An exposed phenylalanine on a helix marked one side of the site on this target, antibiotic biosynthesis monooxygenase from Labrenzia sp. OB1. The binder was an antibody Fv, numbered sequentially along each chain. All structures and binding effects here, however plausible, were computed rather than measured.

Target sequence: MPSSLFIFAEIKPKPEHFKDAQKAIIGILDQTRAESGCRSFKLFEAPDQDTLYLFEEWQDQDALDQHHAQPYTSAVFKAYEGWLAQPPHILPLHGVK

Starting design: VH: QVQLQQSGPELVRPGASVKMSCKASGYPFPFTAMHWVKQRPGQALEWIGMIIPINGETTLNQKFRGKATLNVDKSSNTAYMQLSSLTSEDSAVYYCARGFTTLKYWGQGTTLTVSS VL: DIQMTQSPASLSASVGETVTITCRASENIDNYLTWYQQKQGKSPQLLVYNADKLLEGVPSRFSGSGSGTQFSLKINSLQPEDFGGYFCQHYYSYPWTFGGGTKLEVK

In silico complex, binder last:
């Protein structure tokens, strides 16, 4: 099995924008999962609805770069400029056998 | 059309500090790690560290702790590296490069000469 | 830190020959290894990642192999543009480290 690039992201929107931030990512789930280099793209929320979590699995760095270049991804990045309470926490990860 | 444009050559005296830049374009700068690498003739390349621009978090090679400081300016899509207490051992070409795992895109390099 | 031992340090060969460059890691790095080409005065260019995956656009005469601690870059039927520097790098853990490099020169 080829190694994957895993990304974990923790996203904390401003309370008044939590639903906006959630809807923006929901709006790109199907397109993102359809990308040939996307192996997994999963959105979670904490039960208190203050934090969104993304677990992403990409074929390699080039697959992630292609995702970031998509117009629908860029639209989310732009919308988020005003919606976040703090900068996202982003962790590149390796899989453990 | 990813491009990393580094600042020009530097000639500095021992004991001084220098700050060099790496201006990024063609990708969403905040969301991909930026790395810095040192290259001296006759020696293996050395990984200095990386910074994730969206939150400013850094990971440094222990060898460069106290020597290198990494920063970003998200509004200008520019990464910075400052090197302090310069000696002749710091004379090298320094590269920036981007990616979380593989480094496909590199800047053109900044040559630093530390002369007495 | 994981040390990468690259050999040979220099290599002379003729156009059309096949050459192999090796890297050994001091610890298991699975397949988290890249190979770069670097021409004099230029930035490194990525050739191979994940030990054996050829970057799109890199000629098929290049191939990488290995896993664990032993890795090779093979160049079949050398072309004039293949002469220059080559080095490996692991990205298994921090700090990332590089092999000492191989200078490939025309005989």
């Amino acid at each position: 099995m080829p190694s994957s690039l895993f990304i974990f992201a923790e996203i904390k929107p401003k309370p008044e924008h939590f639903k906006d931030a959630q809807k923006a990512i929901i709006g790109i789930l199907d397109q993102t999962r359809a990308e040939s280099g996307c192996r997994s793209f999963k959105l979670f929320e904490a039960p208190d609805q203050d934090t969104l979590y993304l677990f992403e699995e990409w074929q390699d760095q080039d697959a992630l770069d292609q995702h970031h270049a998509q117009p629908y991804t860029s639209a989310v990045f732009k919308a988020y400029e005003g919606w976040l309470a703090q900068p996202p926490h982003i962790l590149p990860l390796h899989g453990v056998k | 059309q990813v491009q990393l444009q580094q600042s020009g050559p530097e000639l500095v005296r021992p004991g001084a500090s220098v700050k060099m830049s790496c201006k990024a374009s063609g990708y969403p700068f905040p969301f991909t790690a930026m790395h810095w690498v040192k290259q001296r003739p006759g020696q293996a390349l050395e990984w200095i560290g990386m910074i994730i621009p969206i939150n400013g978090e850094t990971t440094l090679n222990q060898k460069f702790r106290g020597k290198a400081t990494l920063n970003v300016d998200k509004s200008s899509n520019t990464a910075y590296m400052q090197l302090s207490s310069l000696t002749s051992e710091d004379s090298a070409v320094y590269y920036c490069a981007r990616g979380f795992t593989t480094l496909k895109y590199w800047g053109q390099g900044t040559t630093l000469t530390v002369s007495s | 830190d994981i040390q990468m031992t690259q050999s040979p340090a220099s290599l002379s060969a003729s156009v059309g020959e096949t050459v192999t460059i090796t890297c050994r890691a001091s610890e298991n790095i699975d397949n988290y290894l890249t190979w770069y080409q670097q021409k004099q005065g230029k930035s490194p260019q990525l050739l191979v990642y994940n030990a054996d995956k050829l970057l799109e656009g890199v000629p098929s005469r290049f191939s990488g192999s290995g896993s664990g601690t032993q890795f090779s870059l093979k160049i079949n039927s050398l072309q004039p543009e293949d002469f220059g520097g080559y080095f490996c790098q692991h990205y298994y853990s921090y700090p990332w480290t590089f092999g000492g490099g191989t200078k490939l020169e025309v005989k």

Each trial altered the incumbent, the best design up to that point, and was compared with it.

## Trial 1

The binder with light N31S was predicted to be comparable to the incumbent and was not kept. In CDR-L1, Asn31 had hydrogen-bonded to target Ser3, near the N-terminus. The shorter serine made no steady contact, suggesting that this bond contributed little.

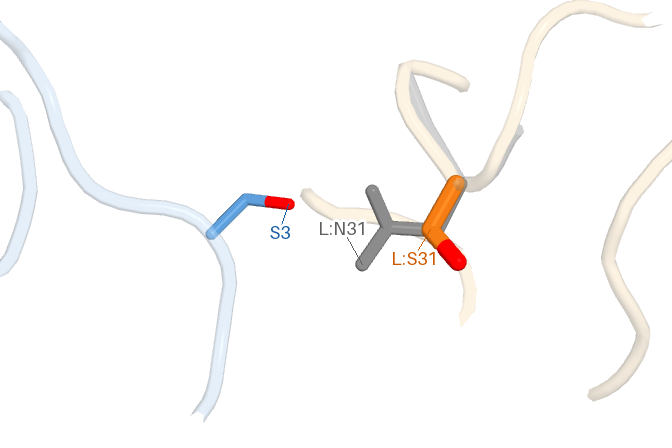
Light N31S beside target Ser3, with the old side chain gray, the new one orange and the target blue. Each close-up shows one of several predicted models, with close polar atoms joined by dashes; a bond that most other predictions lack is treated as absent in the text.

## Trial 2

Heavy R98F+F100V was computed to be highly detrimental. In CDR-H3, Arg98 had formed a salt bridge with target Asp65, while Phe100 lay against target Ile7, Leu64, Ile90 and Pro92. The variant could not be docked reliably, so the lost charge and smaller hydrophobic side chain were only suspects.

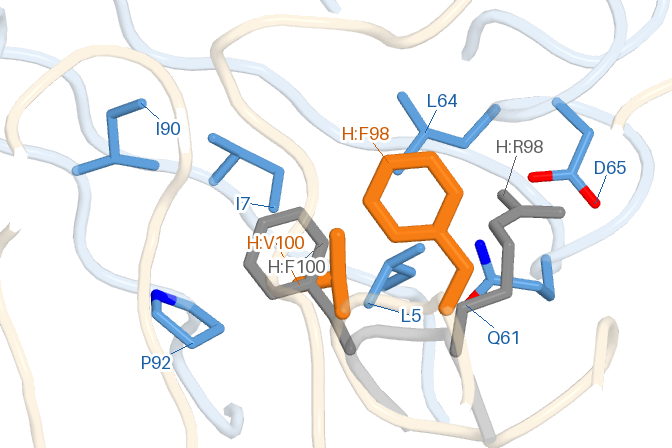
Heavy R98F+F100V with target Ile7, Leu64, Asp65, Ile90 and Pro92.

## Trial 3

Heavy F100Y+Y105F brought a predicted gain in affinity and became the incumbent. Tyr100 kept the backbone hydrogen bond to target Gln61 and stayed in the hydrophobic patch, reaching Leu5 in place of Ile90. Position 105, also in CDR-H3, gave up a marginal contact with target Asp65, and heavy Pro28 left target Phe77. The altered ring fit may have helped, but neither substitution was tested alone.

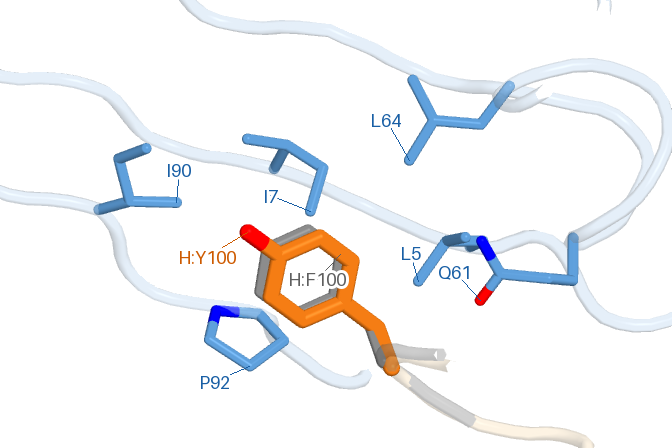
Heavy F100Y among target Leu5, Ile7, Gln61, Leu64, Ile90 and Pro92.

## Trial 4

Under heavy I54Y+T102N, the modelled interface became much weaker. In CDR-H2, Tyr54 retained isoleucine's contact with target Pro88 and added Ile90, which heavy Ile52 also reached. In CDR-H3, Asn102 lost threonine's faint touch on target Gln61. These contacts did not explain so large a decline.

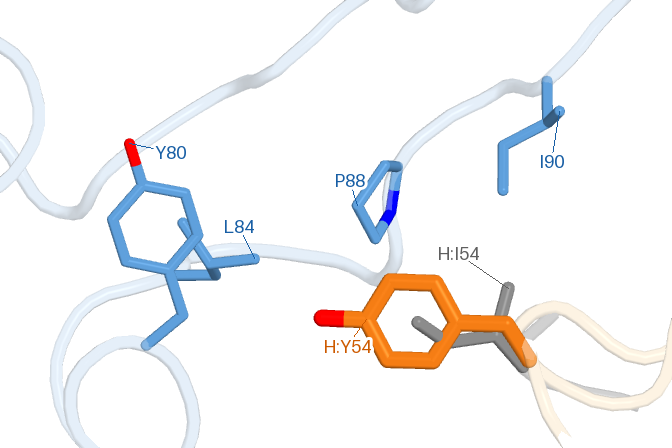
Heavy I54Y near target Pro88 and Ile90.

## Trial 5

The binder with light N31D was predicted to be stronger and took over as incumbent. Asp31 hydrogen-bonded to the backbone of target Ser3 as well as its side chain, plausibly because a carboxylate accepts bonds well from both amide and hydroxyl groups. Heavy Ile52 and Tyr100 also gained target Ile90, and heavy Ile54 gained target Phe77, while heavy Lys104 lost its salt bridge to target Asp62.

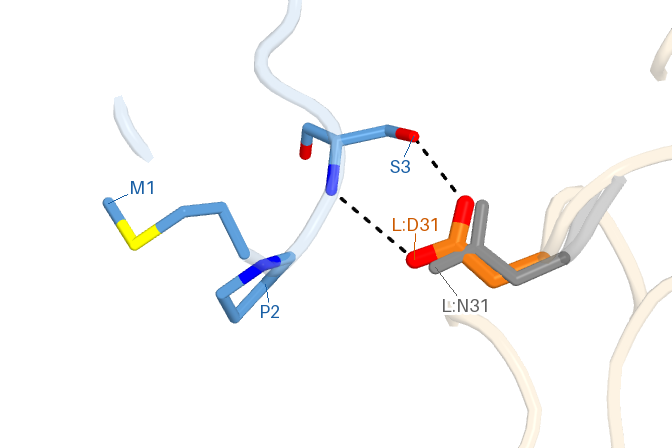
Light N31D beside target Met1, Pro2 and Ser3.

## Trial 6

Heavy F31L+light Y32I was computed to be beneficial and was carried forward. Heavy Leu31, in CDR-H1, rested on the target's helical His68 and Phe77, as phenylalanine had. Light Ile32, in CDR-L1, likewise inherited tyrosine's contacts with target Ser3 and His94. Aliphatic side chains evidently sufficed, but the unchanged partners revealed neither why the pair helped nor which substitution mattered.

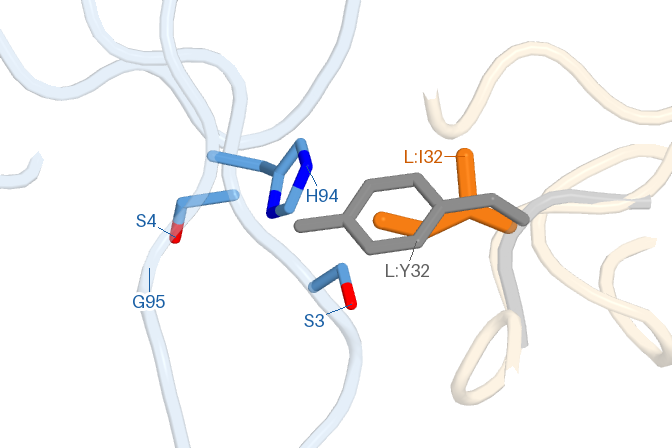
Light Y32I near target Ser3 and His94.

## Trial 7

Light Y92R gave no clear change in predicted affinity, and the incumbent stayed. In CDR-L3, Tyr92 had leaned on target His94 and bonded to it through its own backbone, whereas arginine only grazed His94 and Gly95. Light Ile32 also left target Ser3. Light Tyr91 picked up both packing and a backbone hydrogen bond to His94, perhaps compensating.

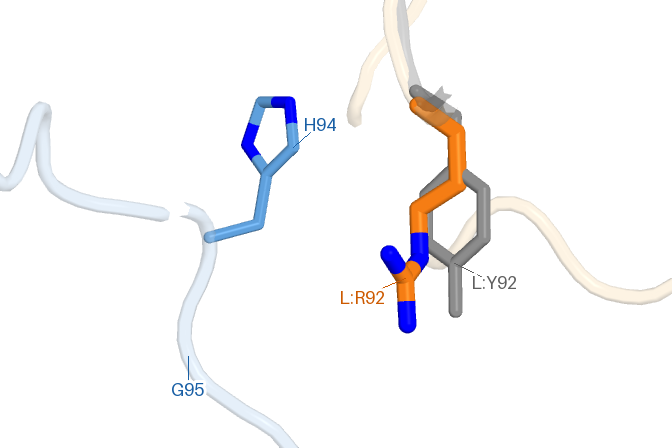
Light Y92R beside target His94 and Gly95.

## Trial 8

Under heavy E57G+light D30R, the modelled interface weakened. Glycine removed the CDR-H2 hydrogen bond to target His89. In CDR-L1, Arg30 exchanged aspartate's contact with target Lys97 for a bond to the Gly95 backbone, and neighboring contacts shifted. Either the missing His89 bond or a positive charge near Lys97 could have been responsible.

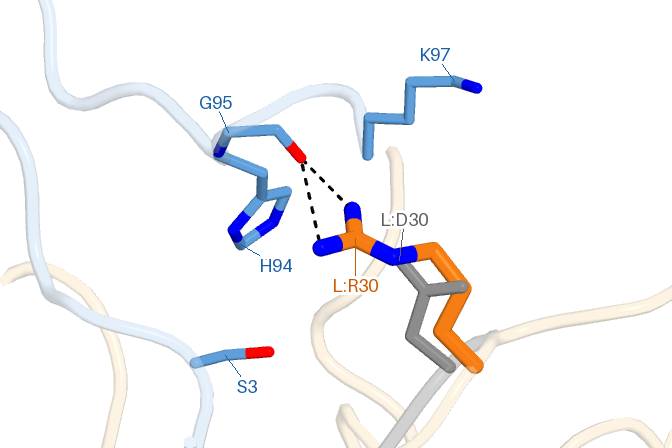
Light D30R near target Gly95 and Lys97.

## Trial 9

The binder with heavy I54F+light I32A was predicted to be far weaker. Phe54 added target Ile90 to the existing Phe77 and Pro88 contacts, but the small Ala32 lost hold of target Ser3 and His94. That gap was a plausible cause, although an aromatic at heavy 54 had now accompanied a large decline for the second time.

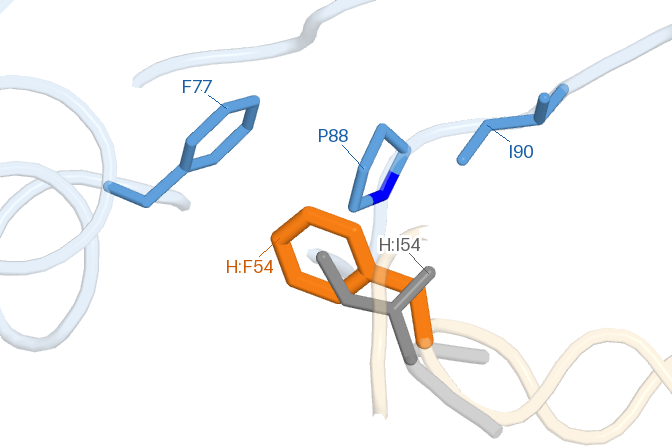
Heavy I54F among target Phe77, Pro88 and Ile90.

## Trial 10

Heavy R98Q+T102I was computed to be severely detrimental. Neutral Gln98 lost the salt bridge to target Asp65. Ile102 sat more firmly against target Gln61 than threonine had, and heavy Lys104 regained target Asp62. Neither gain apparently made up for the arginine, though Ile102 may itself have been unfavorable.

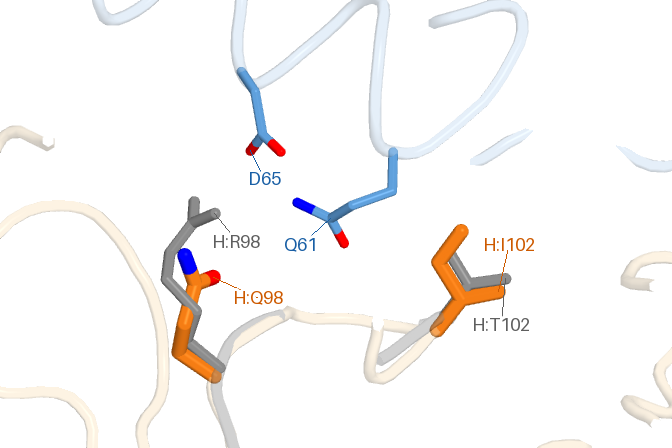
Heavy R98Q+T102I beside target Gln61 and Asp65.

## Trial 11

Heavy L31T+N55M brought a large predicted loss in affinity. Thr31 still touched target Phe77 but replaced leucine's packing on His68 with a hydrogen bond. In CDR-H2, Met55 lay against target His89 and Ile90, giving up asparagine's bond to the Pro88 backbone. The swaps of polar and nonpolar character may each have suited the local surface poorly.

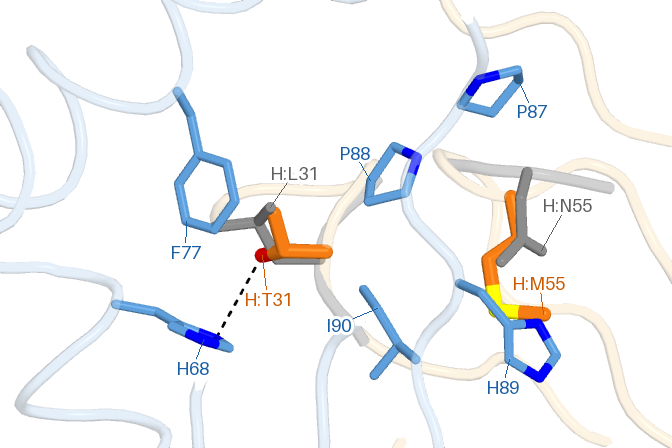
Heavy L31T+N55M with target His68, Phe77, Pro88, His89 and Ile90.

## Trial 12

Under heavy N55Y+light I32P, the modelled interface became much weaker. Tyr55 rested on target Pro87 and His89, again without the bond to Pro88. Light Pro32 left target His94, only brushed Ser3 and may have constrained its loop. Extra packing by heavy Ile52, Ile54 and Glu57 did not rescue the pair.

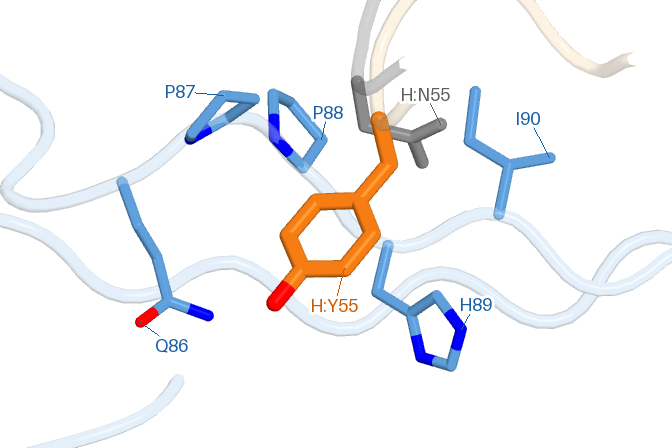
Heavy N55Y near target Pro87, Pro88 and His89.

## Trial 13

The binder with heavy I52V+R98I was predicted to be weaker. In CDR-H2, the shorter Val52 no longer reached target Ile90, and Ile98 could not pair with target Asp65. Heavy Thr101 gained a hydrogen bond to target Gln61. The result again suggested a need for Arg98, without isolating it.

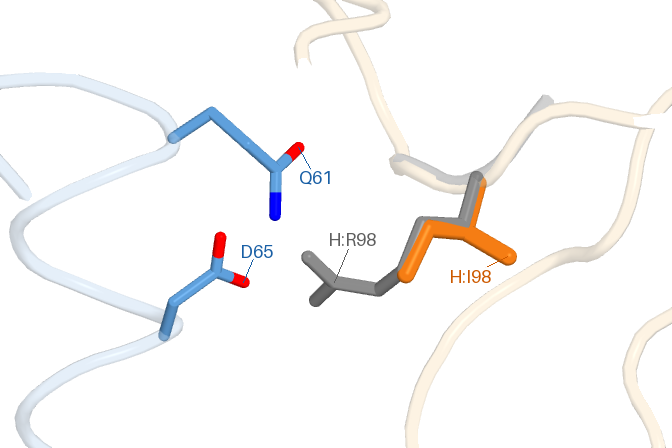
Heavy R98I beside target Gln61 and Asp65.

## Trial 14

Light Y49W+Y92H was computed to be detrimental. At framework position 49, tryptophan stayed against target Asp60 but lost tyrosine's hydrogen bond to it. His92 preserved the contacts with target His94. Since position 92 had also tolerated arginine, the missing Tyr49 hydroxyl was the likelier cause.

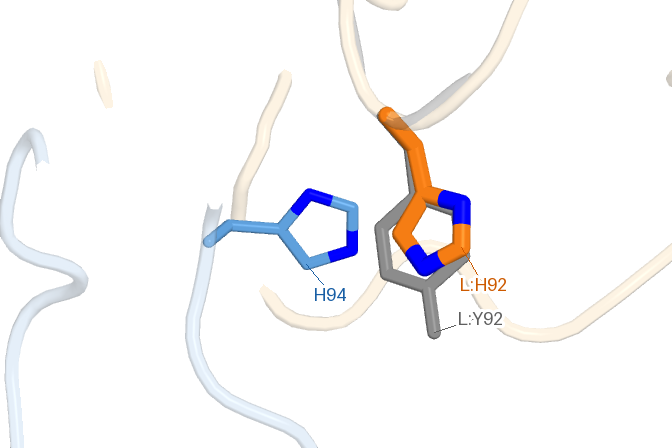
Light Y92H beside target His94.

## Trial 15

Heavy L31E+I52V brought a large predicted loss in affinity. Glu31 still met target His68 and Phe77, but putting a carboxylate against the nonpolar Phe77 ring was probably costly. Val52 again fell short of target Ile90, and heavy Pro28 lost target His68.

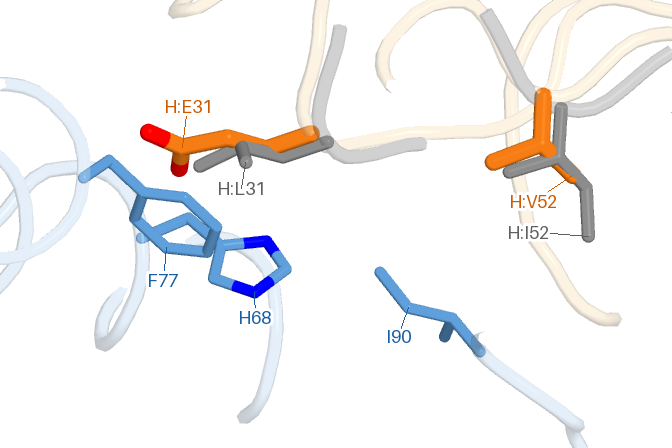
Heavy L31E+I52V with target His68, Phe77 and Ile90.

## Trial 16

Under heavy I54V, the modelled interface was neither clearly stronger nor weaker, so isoleucine stayed. Valine held on to target Pro88 but let go of Phe77, suggesting that the latter contact was dispensable from this position.

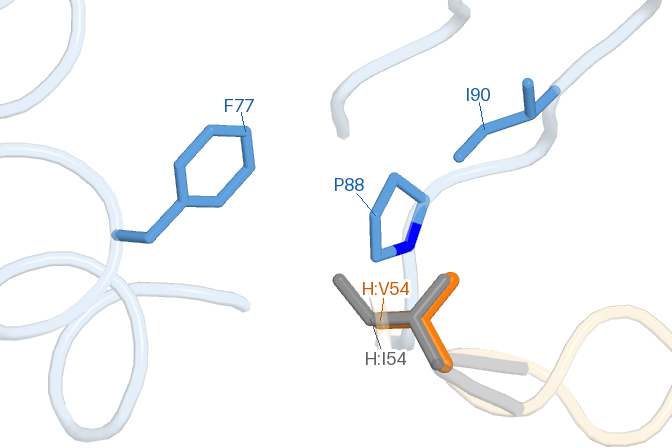
Heavy I54V near target Phe77, Pro88 and Ile90.

## Trial 17

The binder with light D31S was predicted to be weaker. Serine lost aspartate's hydrogen bonds and scarcely reached target Ser3, while light Asp30 and Ile32 slipped off target Lys97 and Ser3, respectively. As serine had earlier matched asparagine, the carboxylate appeared to provide the advantage.

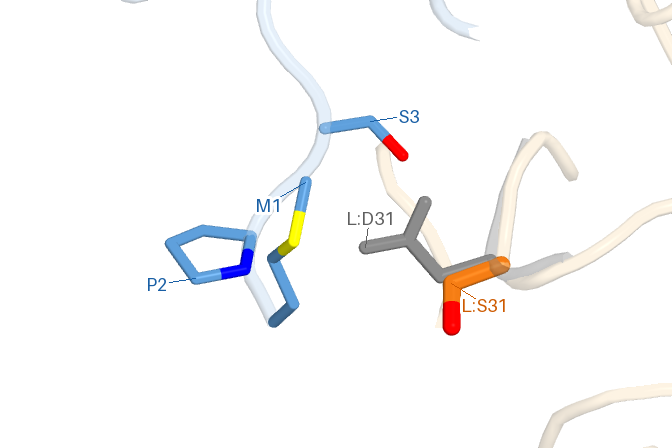
Light D31S beside target Met1, Pro2 and Ser3.

## Trial 18

Heavy E57T+Y100F was computed to be detrimental. Thr57 lost the hydrogen bond to target His89, whereas Phe100 reproduced tyrosine's contacts. This echoed the decline with Gly57 and pointed toward Glu57, although a contribution from the Tyr100 hydroxyl remained possible.

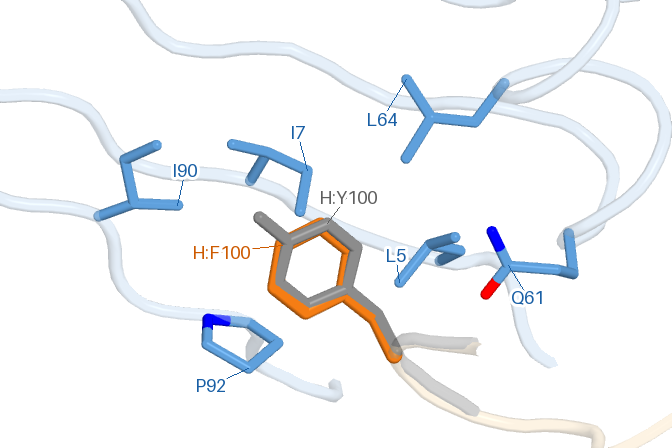
Heavy Y100F among target Ile7, Gln61, Leu64, Ile90 and Pro92.

## The resulting design

The best design came from trial 6 and carried heavy F31L+F100Y+Y105F and light N31D+Y32I. It was predicted to bind far better than the start, with a confidently modelled interface.

Final design: VH: QVQLQQSGPELVRPGASVKMSCKASGYPFPLTAMHWVKQRPGQALEWIGMIIPINGETTLNQKFRGKATLNVDKSSNTAYMQLSSLTSEDSAVYYCARGYTTLKFWGQGTTLTVSS VL: DIQMTQSPASLSASVGETVTITCRASENIDDILTWYQQKQGKSPQLLVYNADKLLEGVPSRFSGSGSGTQFSLKINSLQPEDFGGYFCQHYYSYPWTFGGGTKLEVK

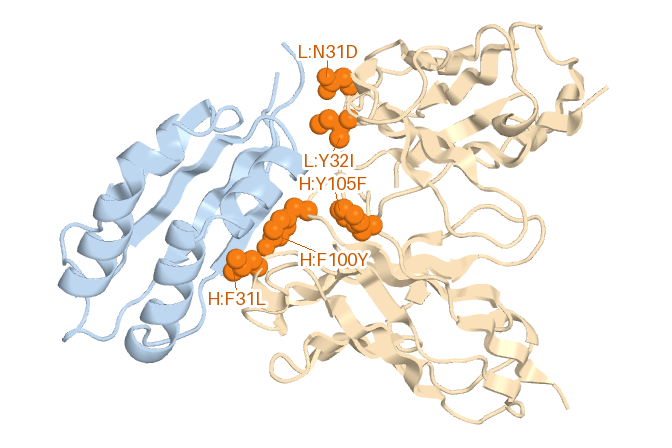
The final complex, with the target pale blue, the binder pale orange and side chains differing from the start as orange spheres.

## What the predictions favored

On the heavy chain, the predictions favored an aromatic at 100, tyrosine in the best design, over target Ile7, Leu64, Ile90 and Pro92, with Arg98 paired to target Asp65. They also favored leucine at 31 against target His68 and Phe77, isoleucine at 52 against Ile90, and isoleucine or valine at 54 against Pro88. Asn55 and Glu57 supplied hydrogen bonds to the target's Pro88 backbone and His89.

On the light chain, the clearest preference was for Asp31 at target Ser3, which was tested alone. Ile32 against target Ser3 and His94 and Tyr49 at target Asp60 were also favored, while position 92 allowed some variation.

The changes to avoid, all inferred from paired substitutions, were loss of heavy Arg98 or Glu57, polar residues at heavy 31, valine at heavy 52, aromatics at heavy 54, bulky replacements for heavy Asn55, and alanine or proline at light 32. Added packing repeatedly failed to improve predicted binding when a hydrogen bond or salt bridge was lost with it, though the Lys104 bridge to target Asp62 appeared expendable.